The binder covered a mostly helical face of the S23 ribosomal protein from the Terrabacteria group, where leucines, tyrosines, an alanine and a cysteine lay among charged side chains. It was a 70-residue minibinder that met this surface with its first two helices and the loop between them.

Target sequence: MQDRGFESLDFYQDSLKLLKAAYRLANSLPGCERYNLSDQLRRAACSVLLNIAEGYGRYHYLDRLRFMYIARGSLTETKSAFIIAESLGYCNTEQLNWVSQLKDRIEKGLNGYCRFIRSQQQGKEEYGTRLSD

Starting binder: DEEEKERRKKGAELMLKILKEIFEIAKELKEKGSKTFKEIFEEFSSRLKRIGGDEVDKTLEKMAKKLEAS

Structure prediction before any mutation:
């Protein structure tokens, strides 16, 4: 199974880069954003990785997919926070473009992993068979 | 059943690795005392405790003590 290699080299490493970028931006914001944009940046970026790890530890493929979908939602939320930051002048367009490209790479990797999970259907026969009996 | 236990163990190891990375970032930025960081720590801890294991519990306890000291 290519699970560990794919996550360690592709979207996992990019997600760590996004996390660090979100924390650096959050730390640079003025005090008035402490409980707003800074909090949003940290929570959304952490949620990407938290849900990837949660899904990675799930046996049934539908459970794994559910958490990967949640991670994708958090990824979109993280980009939205950077868009807001750029519109308010907290980061420049070049930084936003870099984050956008990073988000696209992570999402492509997550979608590929989801396709892999759907093709493997781990646990489907075991649990579906038990329910029908 | 053994495959499920092994999968959960791998997931817990990855989740703990991520939490350690977040802890180090927060330490570098001197943010460990923030309400947001404490909430993130509790979210990871809650999920990790569901999996259990002596090493996970010991690691979480050590990290919690560091958080209280900050």

The structures and every effect on binding described here were computed predictions, and none was measured. Each design made one substitution in the running best, which at first was the starting binder.

## Design 1: I22T

Ile22, on the binder's first helix, rested against the target's Cys46. I22T was predicted to weaken binding, so it was dropped. The threonine touched target Tyr23 instead, and farther away binder Arg7 lost its salt bridge to target Asp3. A smaller, more polar side chain probably covered the nonpolar surface around the cysteine less well.

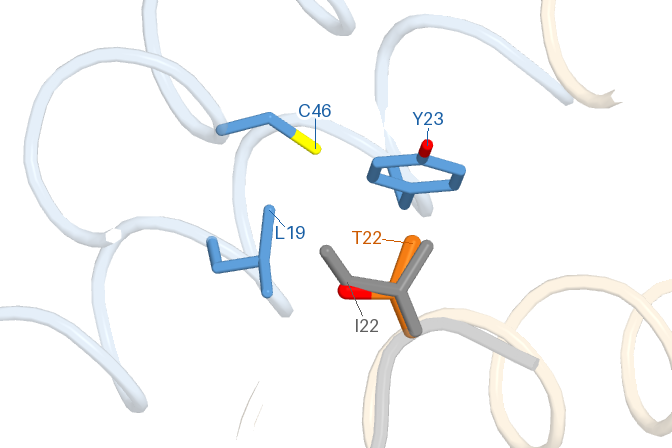
I22T beside target Leu19, Tyr23 and Cys46, with the old side chain in gray, the new one in orange and the target's residues in blue. Throughout, dashed lines are the polar contacts of just the one model drawn; the discussion ignores those that don't recur across predictions.

## Design 2: E4L

Near the start of the first helix, binder Glu4 lay against target Tyr59 and Tyr127 and hydrogen-bonded to the latter. The binder with E4L was a weaker predicted hit than the running best. Leucine kept the Tyr59 contact but lost Tyr127, and some packing along the binder's second helix disappeared too. A leucine side chain cannot form hydrogen bonds, although this design alone could not show whether that, or its branched shape, was responsible.

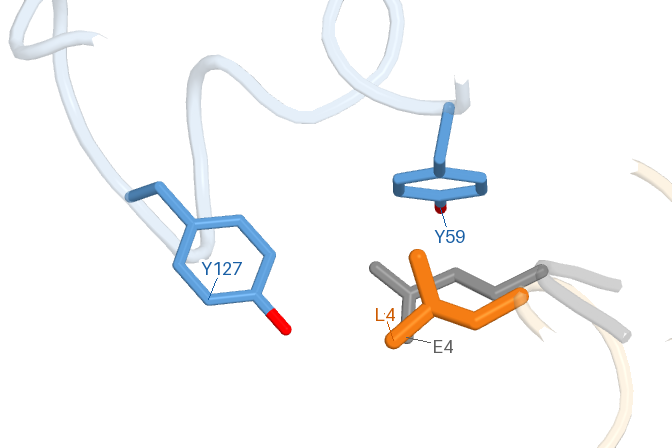
E4L with target Tyr59 and Tyr127.

## Design 3: E39V

Glu39, on the binder's second helix, formed a salt bridge with target Arg43. Bearing E39V, the binder was expected to bind less strongly. Valine only grazed the arginine, and binder Ile40, Glu43 and Arg47 each lost some packing. Removing the charge pair was the likely cause, perhaps compounded by valine's low preference for helices.

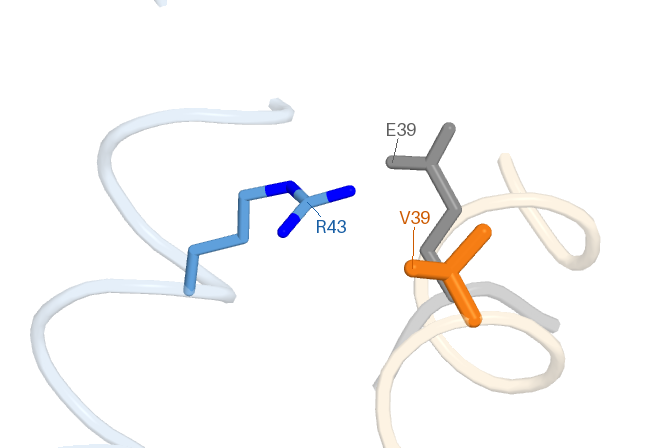
E39V with target Arg43.

## Design 4: K10Q

Binder Lys10, on the first helix, leaned on target Tyr56. K10Q tended to leave predicted binding alone, and the starting binder remained the running best. Glutamine met the same tyrosine, suggesting that this contact relied more on the body of the side chain than on its positive charge.

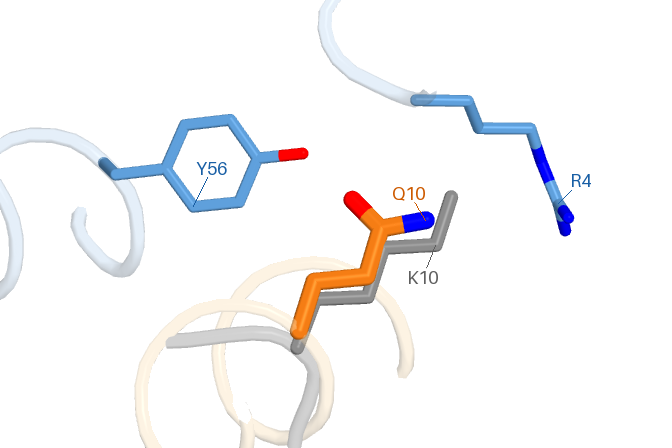
K10Q with target Arg4 and Tyr56.

## Design 5: M15K

Met15, midway along the binder's first helix, sat against target Ala53 and Glu54. M15K weakened modelled binding. Lysine retained both contacts and added a salt bridge to Glu54, but the second helix lost packing against target Arg42 and Leu50. Binder Arg47 and Arg50 already paired with that glutamate, so another positive charge may have gained too little to repay its partial removal from water.

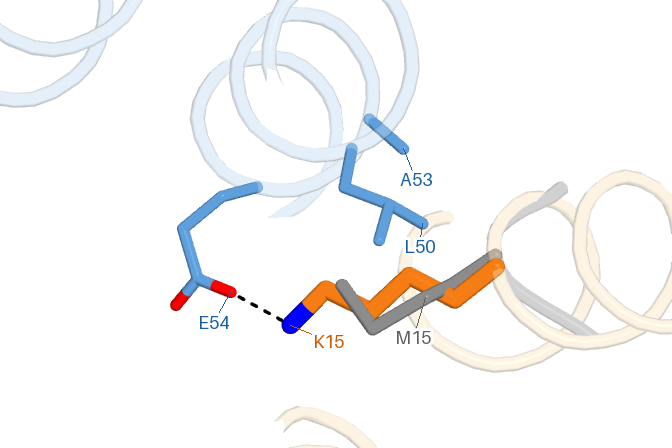
M15K with target Leu50, Ala53 and Glu54.

## Design 6: M15W

The same methionine, lying over target Ala53 and Glu54, was next changed to tryptophan. The binder with M15W was a far weaker predicted hit than the running best. It could not be placed reliably on the target, so there were no new contacts to interpret. A large, rigid ring system plausibly did not fit where the slender, flexible methionine had.

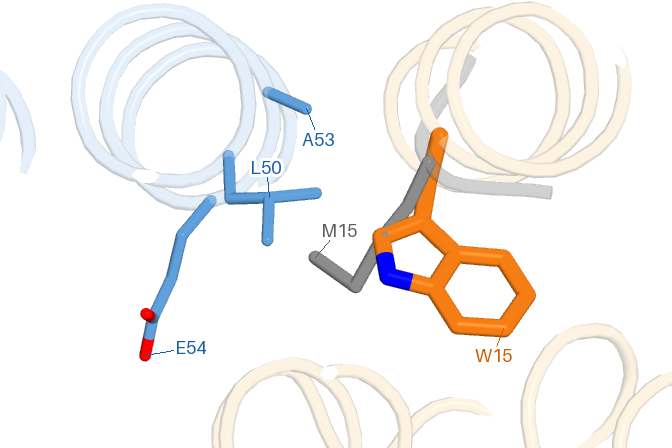
M15W with target Leu50, Ala53 and Glu54.

## Design 7: E43F

Binder Glu43, on the second helix, touched target Leu50. With E43F, the binder was predicted to hold the target less strongly. Phenylalanine found no consistent partner, and nearby binder Arg47 lost both its contact with Leu50 and its hydrogen bond to target Asn51. Binder Leu29 did gain a contact with target Arg24. The ring may have disturbed its neighbours without being positioned to cover the leucine itself.

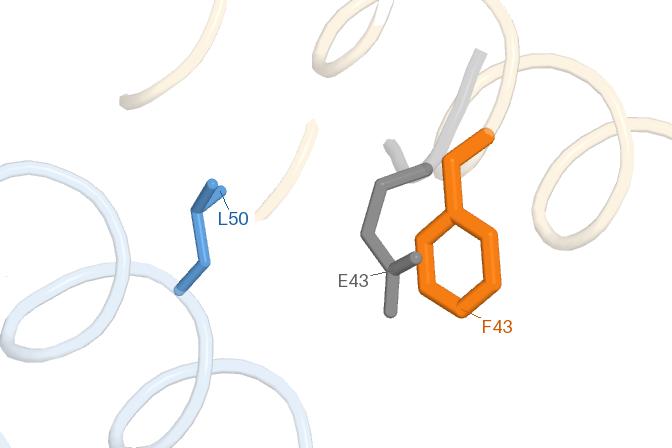
E43F with target Leu50.

## Design 8: I25E

Ile25, on the binder's first helix, contacted target Leu19, Lys20 and Tyr23. I25E made little difference to computed binding and was not kept. Glutamate gave up Leu19 but stayed against Lys20 and Tyr23. The position was probably exposed enough for the side chain's carbons to touch the target while its charged tip stayed in water.

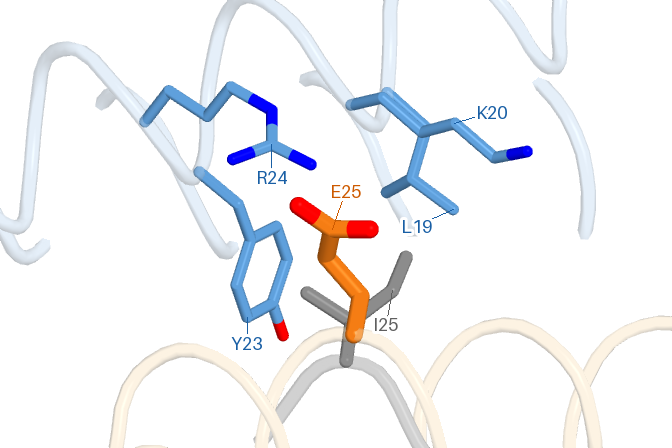
I25E with target Leu19, Lys20, Tyr23 and Arg24.

## Design 9: L29Q

Toward the end of the first helix, binder Leu29 rested on target Tyr23 and Asn27. L29Q strengthened predicted binding, and this design became the running best. Glutamine preserved both contacts while adding hydrogen bonds to the backbone of target Tyr23 and to target Arg42. Its amide can both donate and accept hydrogen bonds, which likely suited this polar patch better than leucine's hydrocarbon tip.

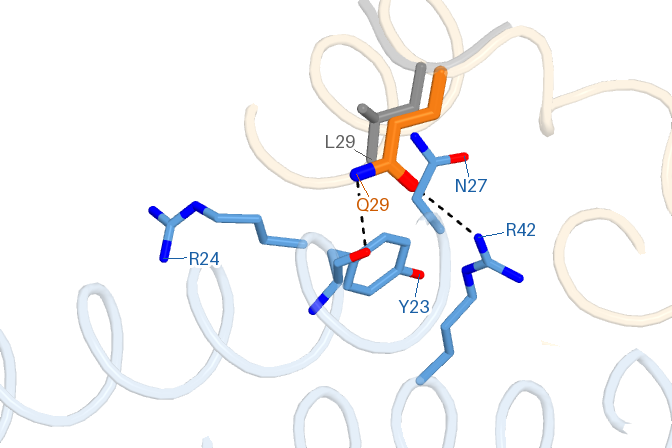
L29Q with target Tyr23, Arg24, Asn27 and Arg42.

## Design 10: I18K

In the binder now carrying L29Q, Ile18 on the first helix nestled against target Tyr12 and Leu49. Adding I18K gave a far weaker predicted hit than the running best. No dependable bound arrangement emerged. The likely explanation was the cost of burying a charge in a hydrophobic patch near the middle of the interface.

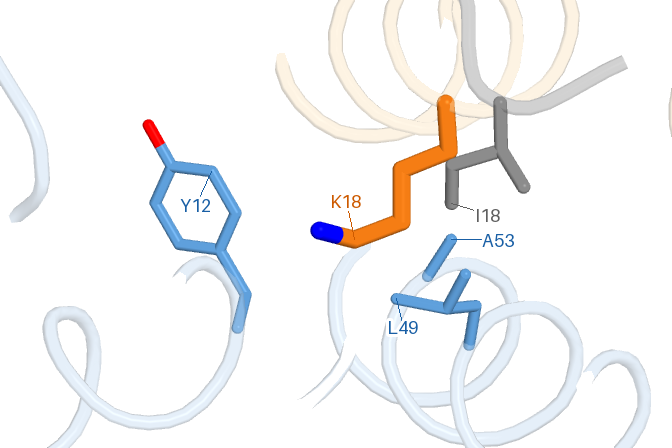
I18K with target Tyr12, Leu49 and Ala53.

## Design 11: E4S

Binder Glu4 still touched target Tyr59 and hydrogen-bonded to target Tyr127. Bearing E4S, the binder was expected to bind much less strongly. Serine kept only the Tyr59 contact. Elsewhere, binder Leu14 gained a contact with target Glu7, but binder Gln29 lost its hydrogen bond to the target backbone and the second helix lost some packing. Serine may have been too short to support this end of the interface, though the local contacts did not explain so large a drop.

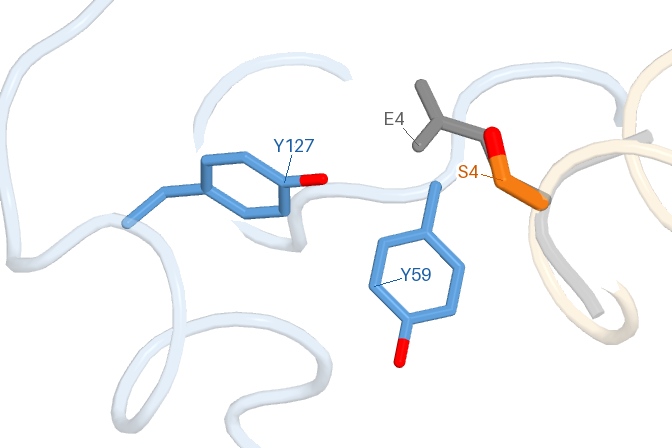
E4S with target Tyr59 and Tyr127.

## Design 12: I22N

Binder Ile22, against target Cys46, was changed this time to asparagine. I22N sharply worsened modelled binding. Asparagine left the cysteine and hydrogen-bonded to target Tyr23, the contacts of binder Gln29 rearranged, and a salt bridge between binder Lys17 and target Glu7 was lost. Together with I22T, this suggested that the position needed hydrophobic bulk, for which a new hydrogen bond was a poor replacement.

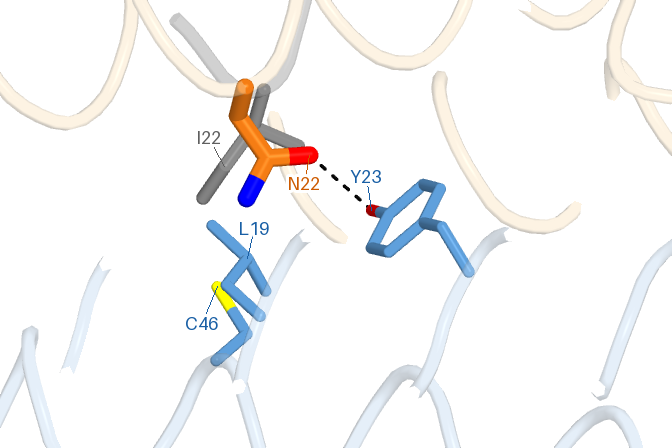
I22N with target Leu19, Tyr23 and Cys46.

## Design 13: E31L

Glu31, in the binder's connecting loop, lay along target Arg42 and formed a salt bridge with it. E31L left predicted binding essentially unchanged and was not carried forward. Leucine touched target Tyr23 and Arg42, while binder Thr36 and Ile40 lost their contacts with that arginine. At the other end, binder Glu3 gained a hydrogen bond to target Gln122. The gains may have roughly offset the losses.

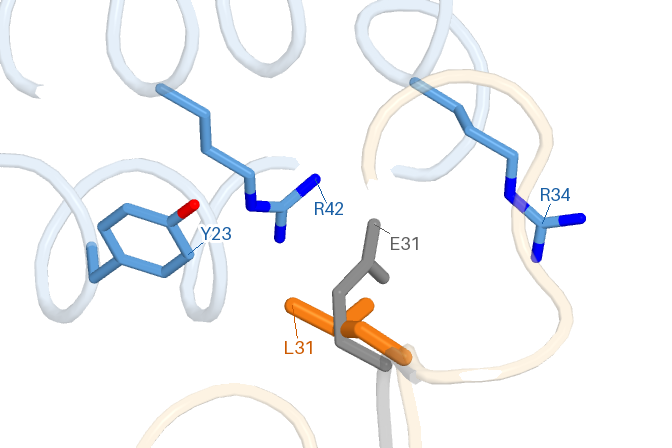
E31L with target Tyr23, Arg34 and Arg42.

## Design 14: E21I

Glu21, on the binder's first helix, only brushed target Lys20. The binder with E21I was a stronger predicted hit than the running best and took its place, now carrying E21I/L29Q. Isoleucine settled against target Leu16. Replacing a little-used charge with a nonpolar side chain probably extended the hydrophobic strip formed by binder Ile18, Ile22 and Ile25.

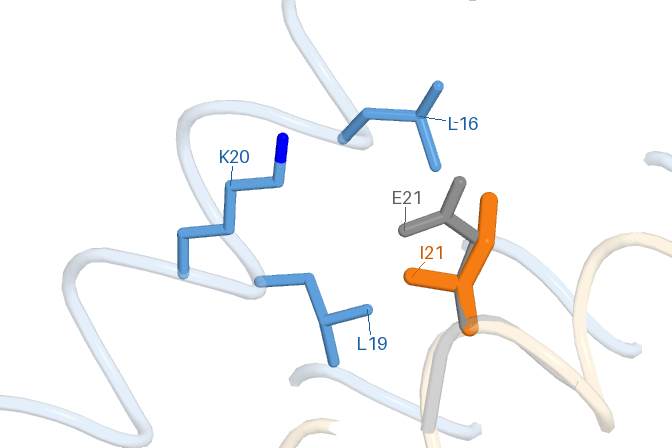
E21I with target Leu16, Leu19 and Lys20.

## Design 15: E4M

In the new running best, binder Glu4 retained its contact with target Tyr59 and its hydrogen bond to target Tyr127. Bearing E4M, the binder was predicted to bind about as strongly, and glutamate stayed. Methionine touched only Tyr59, just as leucine and serine had, so the missing hydrogen bond could not by itself explain their results. A long side chain with no early branch may have been what mattered, although each variant was made in a different running best.

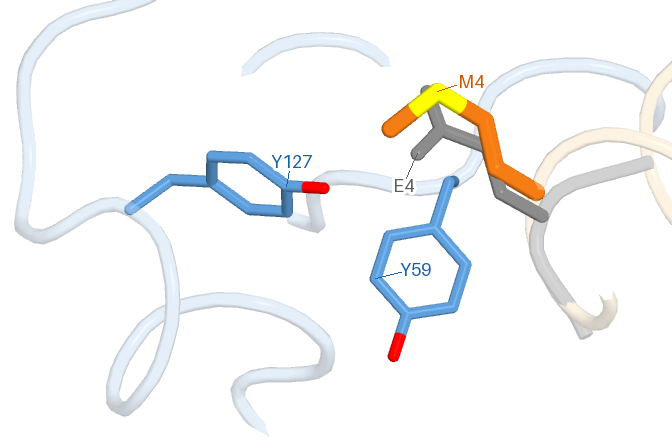
E4M with target Tyr59 and Tyr127.

## Design 16: I25L

Binder Ile25 now lay against target Leu19 and Tyr23. I25L tended to leave computed binding where it was and was not adopted. Leucine kept both partners and also reached target Lys20, while binder Arg50 came near the similarly charged target Arg58. Since glutamate had also been tolerated, position 25 appeared to make few demands on shape or polarity.

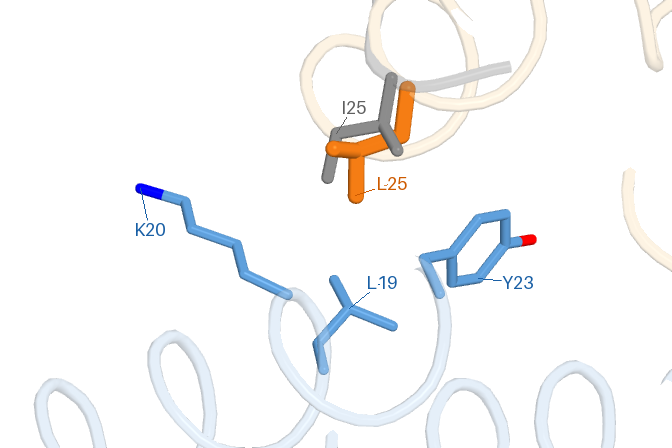
I25L with target Leu19, Lys20 and Tyr23.

## Design 17: T36L

Thr36, early in the binder's second helix, hydrogen-bonded to target Asp39 and also touched target Arg42 and Arg43. T36L was predicted to weaken binding. Leucine stayed against the arginines but lost the aspartate entirely. Packing shifted as well, with target Leu50 meeting binder Ile18 and Ile22 in place of binder Glu43 and Arg47. A small hydroxyl-bearing residue probably suited this charged cluster better than a larger nonpolar one.

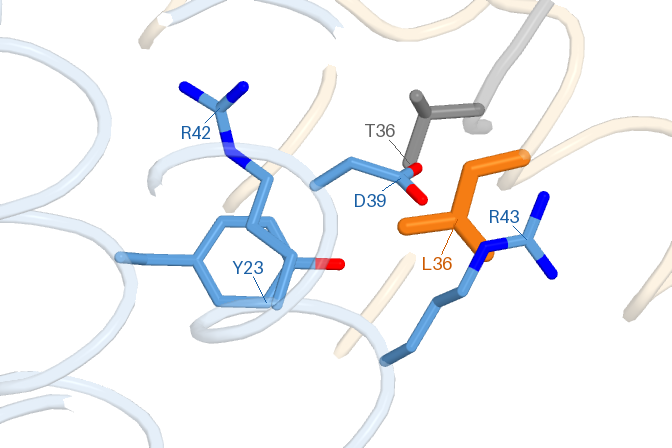
T36L with target Tyr23, Asp39, Arg42 and Arg43.

## The binder and its interface

The best design overall carried E21I/L29Q. Its interface was modelled with confidence, and its predicted binding was far better than that of the starting binder.

Final binder: DEEEKERRKKGAELMLKILKIIFEIAKEQKEKGSKTFKEIFEEFSSRLKRIGGDEVDKTLEKMAKKLEAS

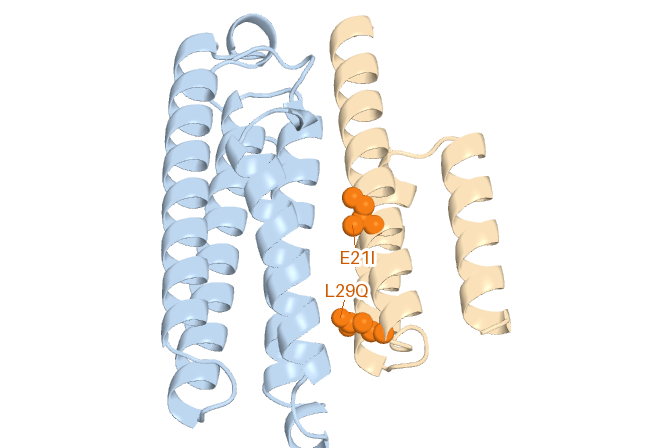
The whole final complex, with the target in pale blue, the binder in pale orange and the E21I/L29Q side chains as orange spheres.

Against this target, the predictions favored a hydrophobic strip along the binder's first helix: Met15 over target Ala53 and Glu54, Ile18 against target Tyr12 and Leu49, Ile21 on target Leu16, and Ile22 against target Leu19 and Cys46. Medium-sized nonpolar side chains fared best there. Binder Leu14 and Phe44 added packing, and binder Arg7 and Arg47 formed salt bridges, but none of these was varied.

Around that strip, the predictions favored polar residues matched to their partners: binder Gln29 with the target's Tyr23 backbone and Arg42, binder Thr36 with target Asp39, and binder Glu39 with target Arg43. Binder position 4 did best with a long, flexible glutamate or methionine, while positions 10, 25 and 31 tolerated the substitutions tried.

The changes to avoid in the binder, by these predictions, were lysine at 15 or 18, tryptophan at 15, small polar residues at 22, leucine or serine at 4, and the hydrophobic replacements tried at 36, 39 and 43. A new hydrogen bond or salt bridge was no guarantee of better predicted binding, and both improvements added contacts while leaving the existing packing intact.